# Side-chain requirements of a minibinder against a Pleurocapsa relaxase domain protein

The target is a relaxase/mobilization nuclease domain-containing protein from an unclassified Pleurocapsa, possibly represented here by a single domain.

Target sequence: MIGKITTGSCFRGLVDYLLDSNKMPQIVDTNLAGGDRNTMTWELNTCASQRPSTKKPVKHISVGFAPNDGELNSETIEEIAIAIIGELGYDNNQYLVVRHDRVDPKHDRNHEHDHFHILINMINLEGKG

Starting minibinder, 63 residues: MTEREKIKATLEYLLREFEAELDKQFVRKAMSWLENGKVKKARTAMKFLTMMYKRGITPNPNQ

The predicted pose of the binder on its target:
């Protein structure tokens, strides 16, 4: 079940949220060649600049799982995320898939099951949104 | 030529053409994906890098 889909205008804000060290982030998969939050943000903005008329190129998908799924490994999360990306028609788009550790000693108010996030640049590599 | 061979040739050309080390690092990442059989990721990165090259864009990661 897909939990939540939103759109936005700011890649910096979403990348910083997803890779915040206090959330114990794990990059599950990406086709961004940048190695850190700054180069990834630059990479996303540069691709989106191909179509400046698109004011909200950021798509954020937050995915949760049913209680009986147990602990999911990163390979399974990757497969699910890639399937979602393909079903939404974003096969030629930049993406970043991040899971957050569900047991974070500094911020643990949460007994929820595994959640992961998909960032998609809606401007594809041909410059179309 | 196969798609893999075409991607490799383009990435090798871009590696020679880009002067800045950060640009070269992006190209090397794409080459690593190609070497590891991740052809789709390498193609996506190659398309992005080709767009940068054609537009004369230089990475500025502090934006």

The site comprises a target helix bearing T39, W42, E43, T46 and Q50, a strand and loop running from D29 to G34, and loop residues including D91 and L125. The binder meets it with its second and third helices and its C-terminal loop. All structures and all shifts in binding described here are computed, and none has been confirmed by measurement. Each step makes one change to the working design, the best so far, and is judged against it.

Step 1. K29R leaves computed binding about level. In the binder's second helix, arginine rests against target A33 just as lysine does, and alanine offers no charged partner to either. The working design keeps lysine.

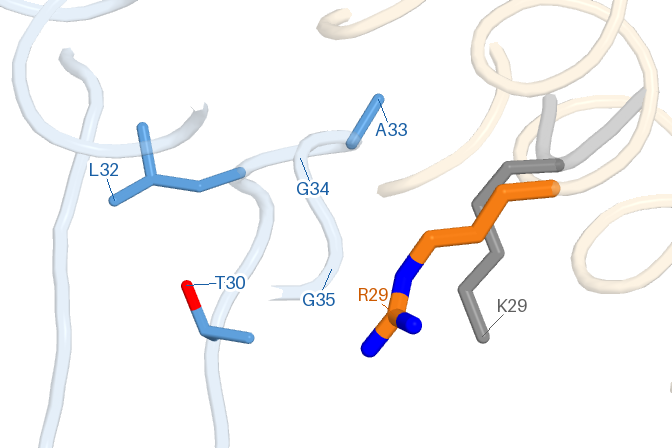
K29R, with the old side chain in gray, the new one in orange, and target T30, L32, A33, G34 and G35 in blue. Dashes in these pictures mark polar contacts in a single prediction; only those that persist from model to model count as bonds in the text.

Step 2. M51F underperforms in silico and is dropped. This third-helix position still lies against target T46 and Q50, and binder F48 gains contact with target L125. However, binder W33 loses target A33, and binder K41 loses its hydrogen bond to the target T30 backbone. The rigid ring may shift the binder's seating where flexible methionine can adapt.

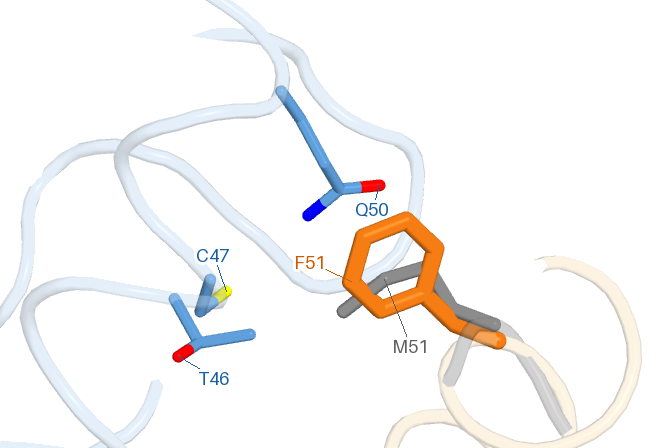
M51F beside target T46, C47 and Q50.

Step 3. For R55K, the predicted effect is neutral. Arginine in the third helix lies against target Q50, whereas lysine only grazes it, and binder M51 loses contact with target T46. These contacts seem to contribute little, and arginine stays.

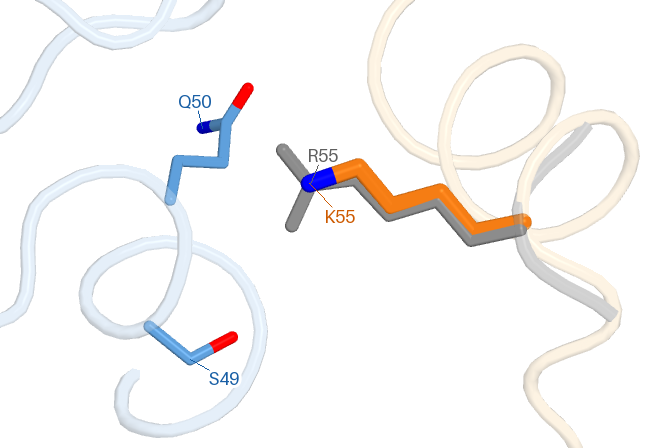
R55K near target S49 and Q50.

Step 4. I57S is equivalent by the score. Isoleucine in the binder's terminal loop covers target W42 and T46, while the small, polar serine makes no lasting contact. The contacts do not explain why this loss is tolerated. Isoleucine is retained.

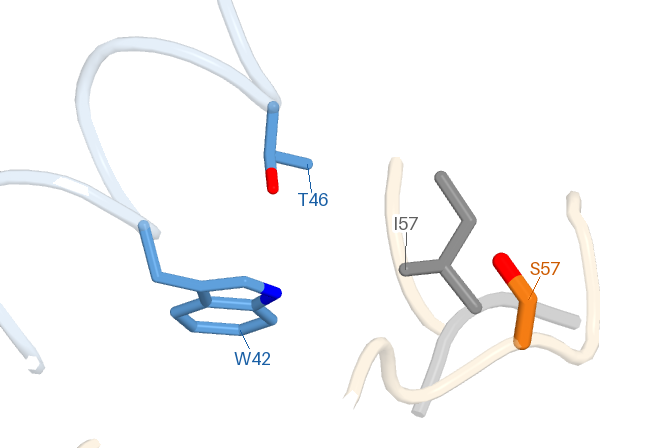
I57S with target W42 and T46.

Step 5. With W33Y, computed binding goes up. Tryptophan in the second helix rests on target N31 and A33. Tyrosine keeps the N31 contact and hydrogen-bonds to the target backbone at T30 and L32, while binder K41 also settles against target N31. The hydroxyl probably suits this stretch because it satisfies exposed backbone groups that tryptophan does not pair with. Y33 enters the working design.

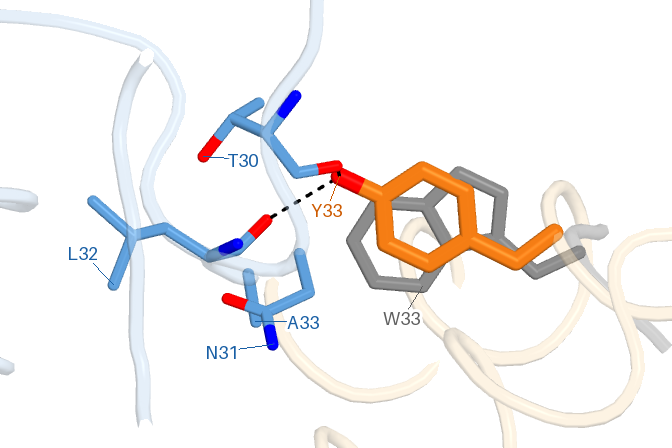
W33Y alongside target T30, N31, L32 and A33.

Step 6. A45K is expected to give a much weaker binder and is discarded. Alanine in the third helix sits just within reach of target N31 and A33. With lysine, the binder cannot be placed reliably, so there are no new contacts to interpret. A long, charged side chain plausibly has no room where the two proteins approach closely.

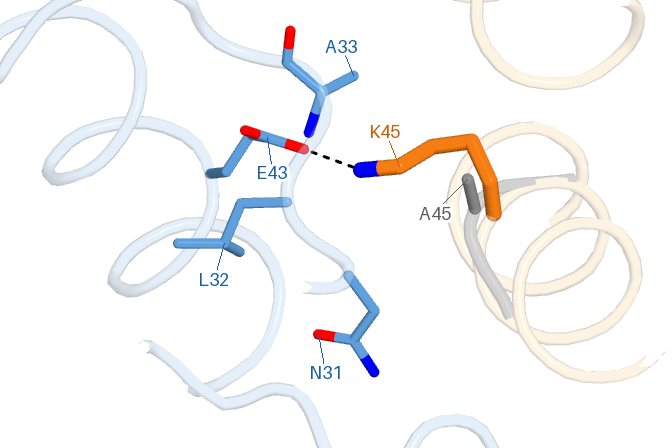
A45K with target N31, L32, A33 and E43.

Step 7. N62L makes little difference to predicted binding. Asparagine near the binder's C-terminus only brushes target N38, and leucine finds no stable partner, suggesting that a hydrophobic group has nothing to cover here. The change is not kept.

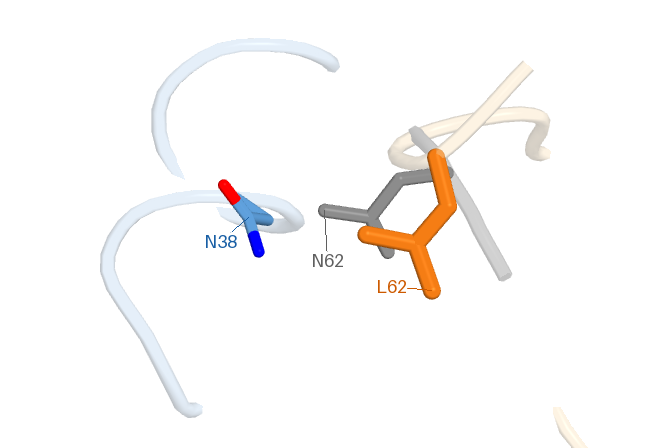
N62L and target N38.

Step 8. The predicted effect of P59V is positive. Both residues lie against target W42 from the terminal loop, but with valine the backbone of neighbouring binder N60 gains a hydrogen bond to that tryptophan. Replacing proline may let the loop settle differently while preserving a compact hydrophobic contact. V59 is carried forward with Y33.

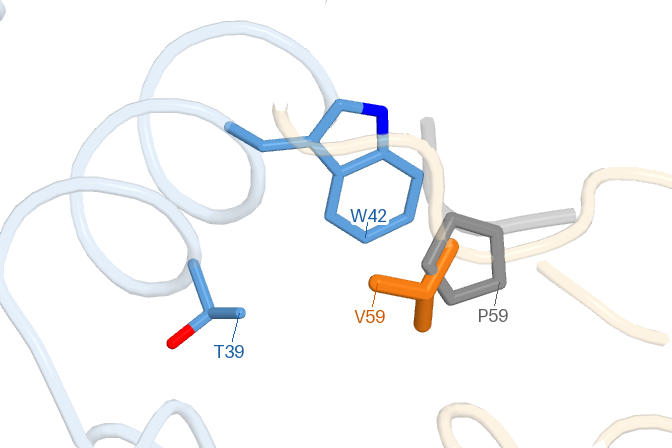
P59V beside target T39 and W42.

Step 9. V59M is inferior by the score, so valine remains. Methionine still contacts target W42, but binder F48 loses target L125. Being hydrophobic and free of proline's constraint is apparently not enough: a short, branched side chain may fit the tryptophan better than a long, flexible one.

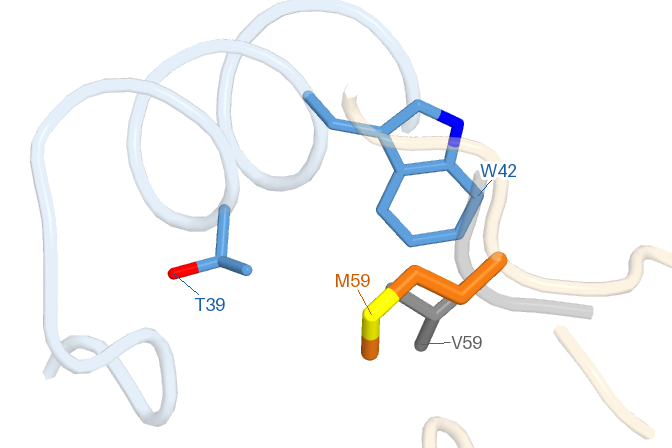
V59M beside target T39 and W42.

Step 10. After M51Q, computed binding holds steady. In the working design, methionine only skims target T46, C47 and Q50. Glutamine lies against target Q50 and hydrogen-bonds to it and to the target L125 backbone. Binder R55 also gains a hydrogen bond to target S49, while binder F48 loses target L125. The new bonds may merely repay the cost of removing polar groups from water. Methionine stays.

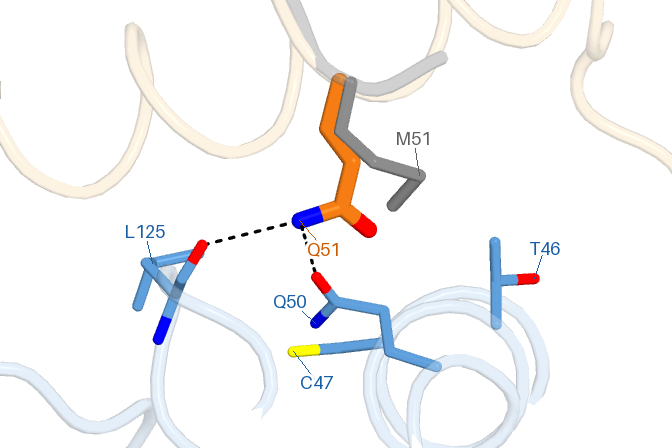
M51Q among target T46, C47, Q50 and L125.

Step 11. I57V performs comparably in silico and is not adopted. The shorter side chain keeps target W42 but no longer reaches T46. Binder R55 gains a hydrogen bond to target S49, and binder N60 loses its bond to target W42. Either these effects offset each other, or the N60 bond is only part of the explanation for step 8.

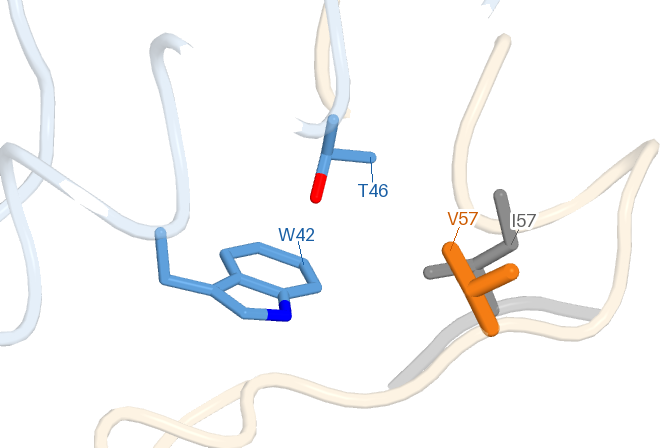
I57V with target W42 and T46.

Step 12. With F26Y, computed binding goes down sharply. Both rings reach from the second helix to target A33, G34, T39, W42 and E43. Tyrosine adds a hydrogen bond to the target T39 backbone, while binder F48 loses target L125. These contacts do not account for so large a drop, though the hydroxyl may be costly to fit and bury in a snug pocket. Phenylalanine is retained.

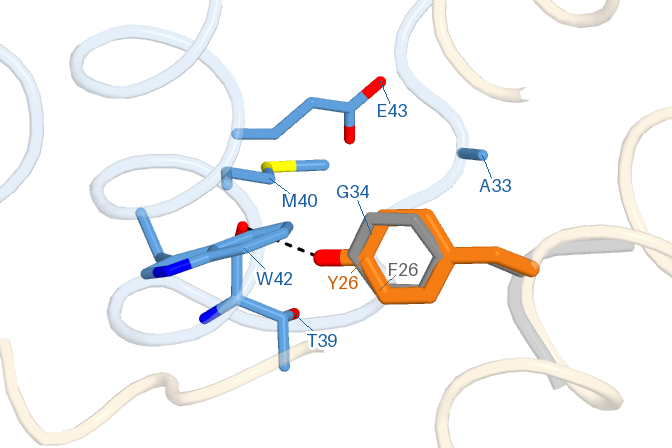
F26Y among target A33, G34, T39, W42 and E43.

Step 13. K40F has no appreciable predicted effect. Lysine in the third helix forms a salt bridge with target D91, whereas phenylalanine has no persistent contact, and binder K41 loses its packing against target T30. The bridge appears dispensable, perhaps because water screens it. The working design is unchanged.

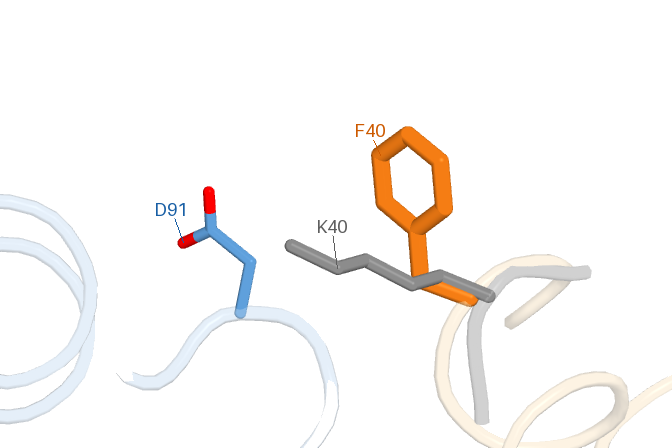
K40F and target D91.

Step 14. M51L is on a par with the working design by the score and is not kept. Leucine trades methionine's glancing contacts for firmer packing against target Q50. Since methionine, glutamine and leucine fare alike, this position seems indifferent to polarity, though less accepting of an aromatic ring.

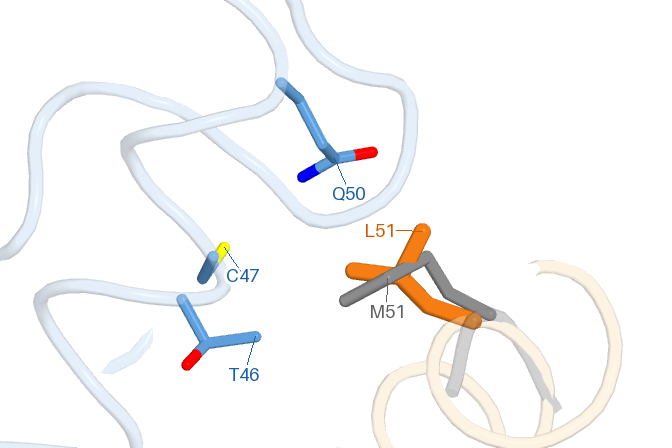
M51L beside target T46, C47 and Q50.

Step 15. The N60D variant is expected to bind about as well as the working design. Either loop residue hydrogen-bonds to target W42 through its own backbone, which probably explains why the added charge matters little. Asparagine remains.

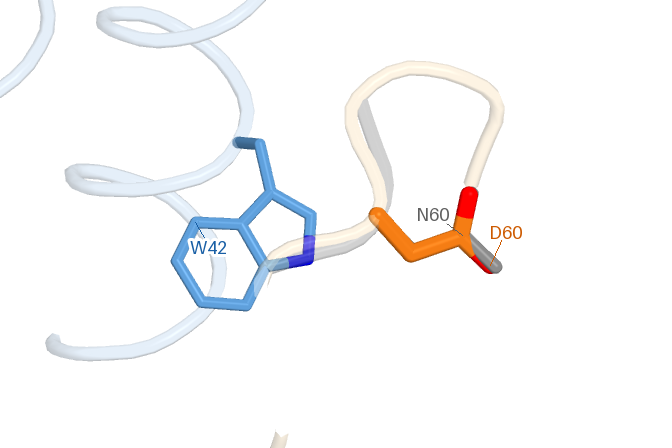
N60D with target W42.

Step 16. K47V leaves predicted binding essentially unchanged. From the third helix, valine contacts target L125 as lysine does, suggesting that a hydrocarbon surface is sufficient. Elsewhere, binder K40 gains a hydrogen bond to the target D91 backbone, and binder F48 loses target L125. Lysine is kept.

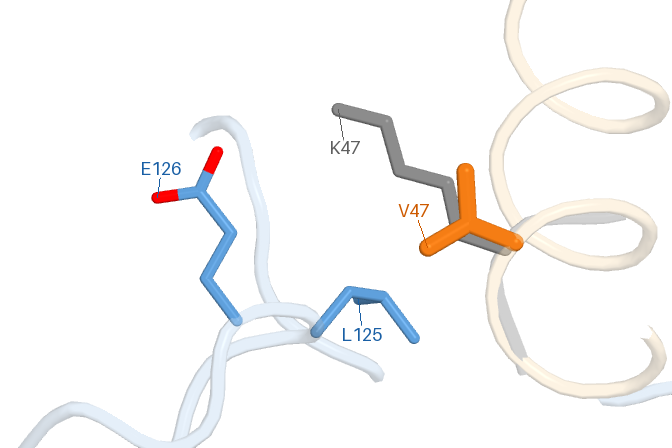
K47V near target L125 and E126.

Step 17. For K38R, the predicted effect is negligible. Lysine in the loop before the binder's third helix has no regular partner, while arginine forms salt bridges with target D29 and E78. Such pairs may gain little once the cost of immobilizing a long side chain is paid. The change is not carried forward.

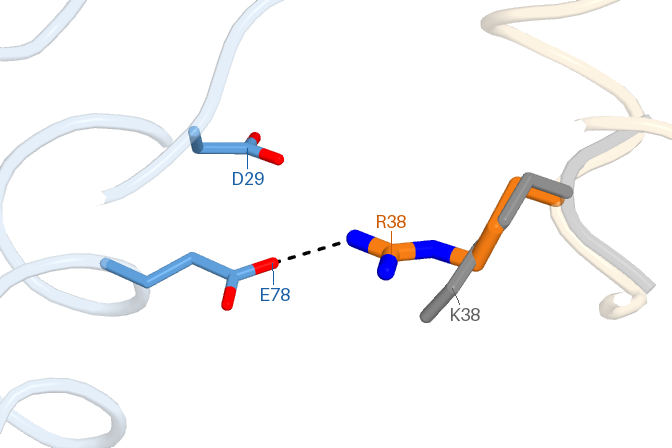
K38R with target D29 and E78.

Step 18. K41E roughly matches the working design in silico. Lysine in the third helix forms a salt bridge with target D29 and a hydrogen bond to the target T30 backbone. Glutamate loses both and rests against target D29 and N31, close to the like charges of target D29 and E78. Binder K40 also loses its bridge to target D91. In possible compensation, binder K38 pairs with target D29 and binder Y33 gains packing against target T30. Lysine stays.

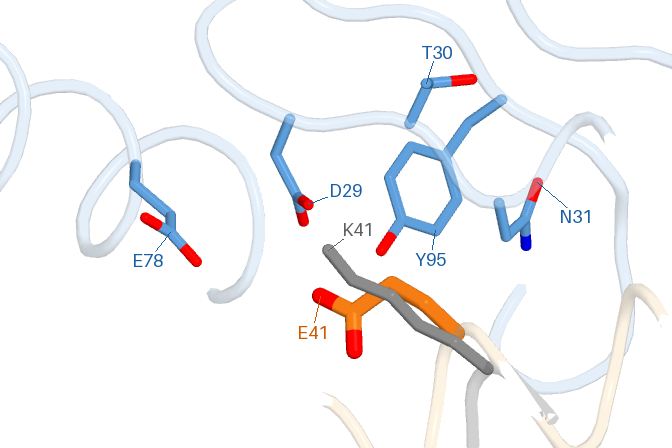
K41E among target D29, T30, N31, E78 and Y95.

The best design overall carries W33Y and P59V. It is expected to be a much stronger binder than the starting design, and its interface is modelled with confidence.

Final sequence: MTEREKIKATLEYLLREFEAELDKQFVRKAMSYLENGKVKKARTAMKFLTMMYKRGITVNPNQ

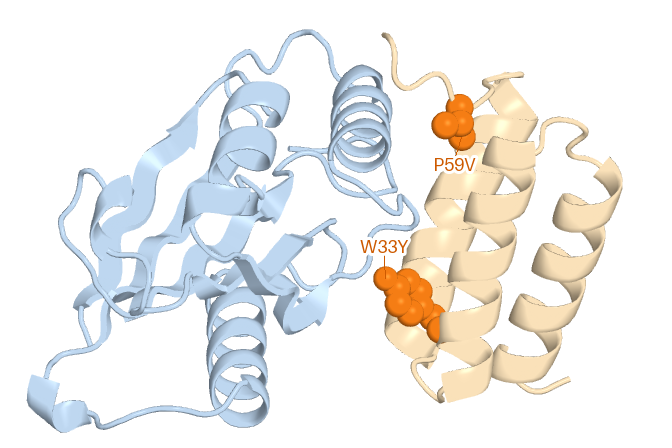
The final complex, with the target in pale blue, the binder in pale orange, and the side chains that differ from the start as orange spheres.

Against this target, the predictions favor aromatic residues matched to their surroundings: phenylalanine at binder position 26, between the target's A33 loop and W42 helix, and tyrosine at 33, where a hydroxyl can reach the target backbone at T30 and L32. They also favor compact valine at binder position 59, against target W42, and alanine over lysine at 45. Binder F48 and M52 cover the target helix and binder T44 meets target L125, although no step tests these positions directly.

The changes to avoid in the binder are a hydroxyl on the ring at 26 and a long, charged side chain at 45, followed by phenylalanine at 51 and methionine at 59. Binder positions 29, 38, 40, 41, 47, 55, 57, 60 and 62 tolerate the substitutions tried, and adding or removing salt bridges does little to computed binding.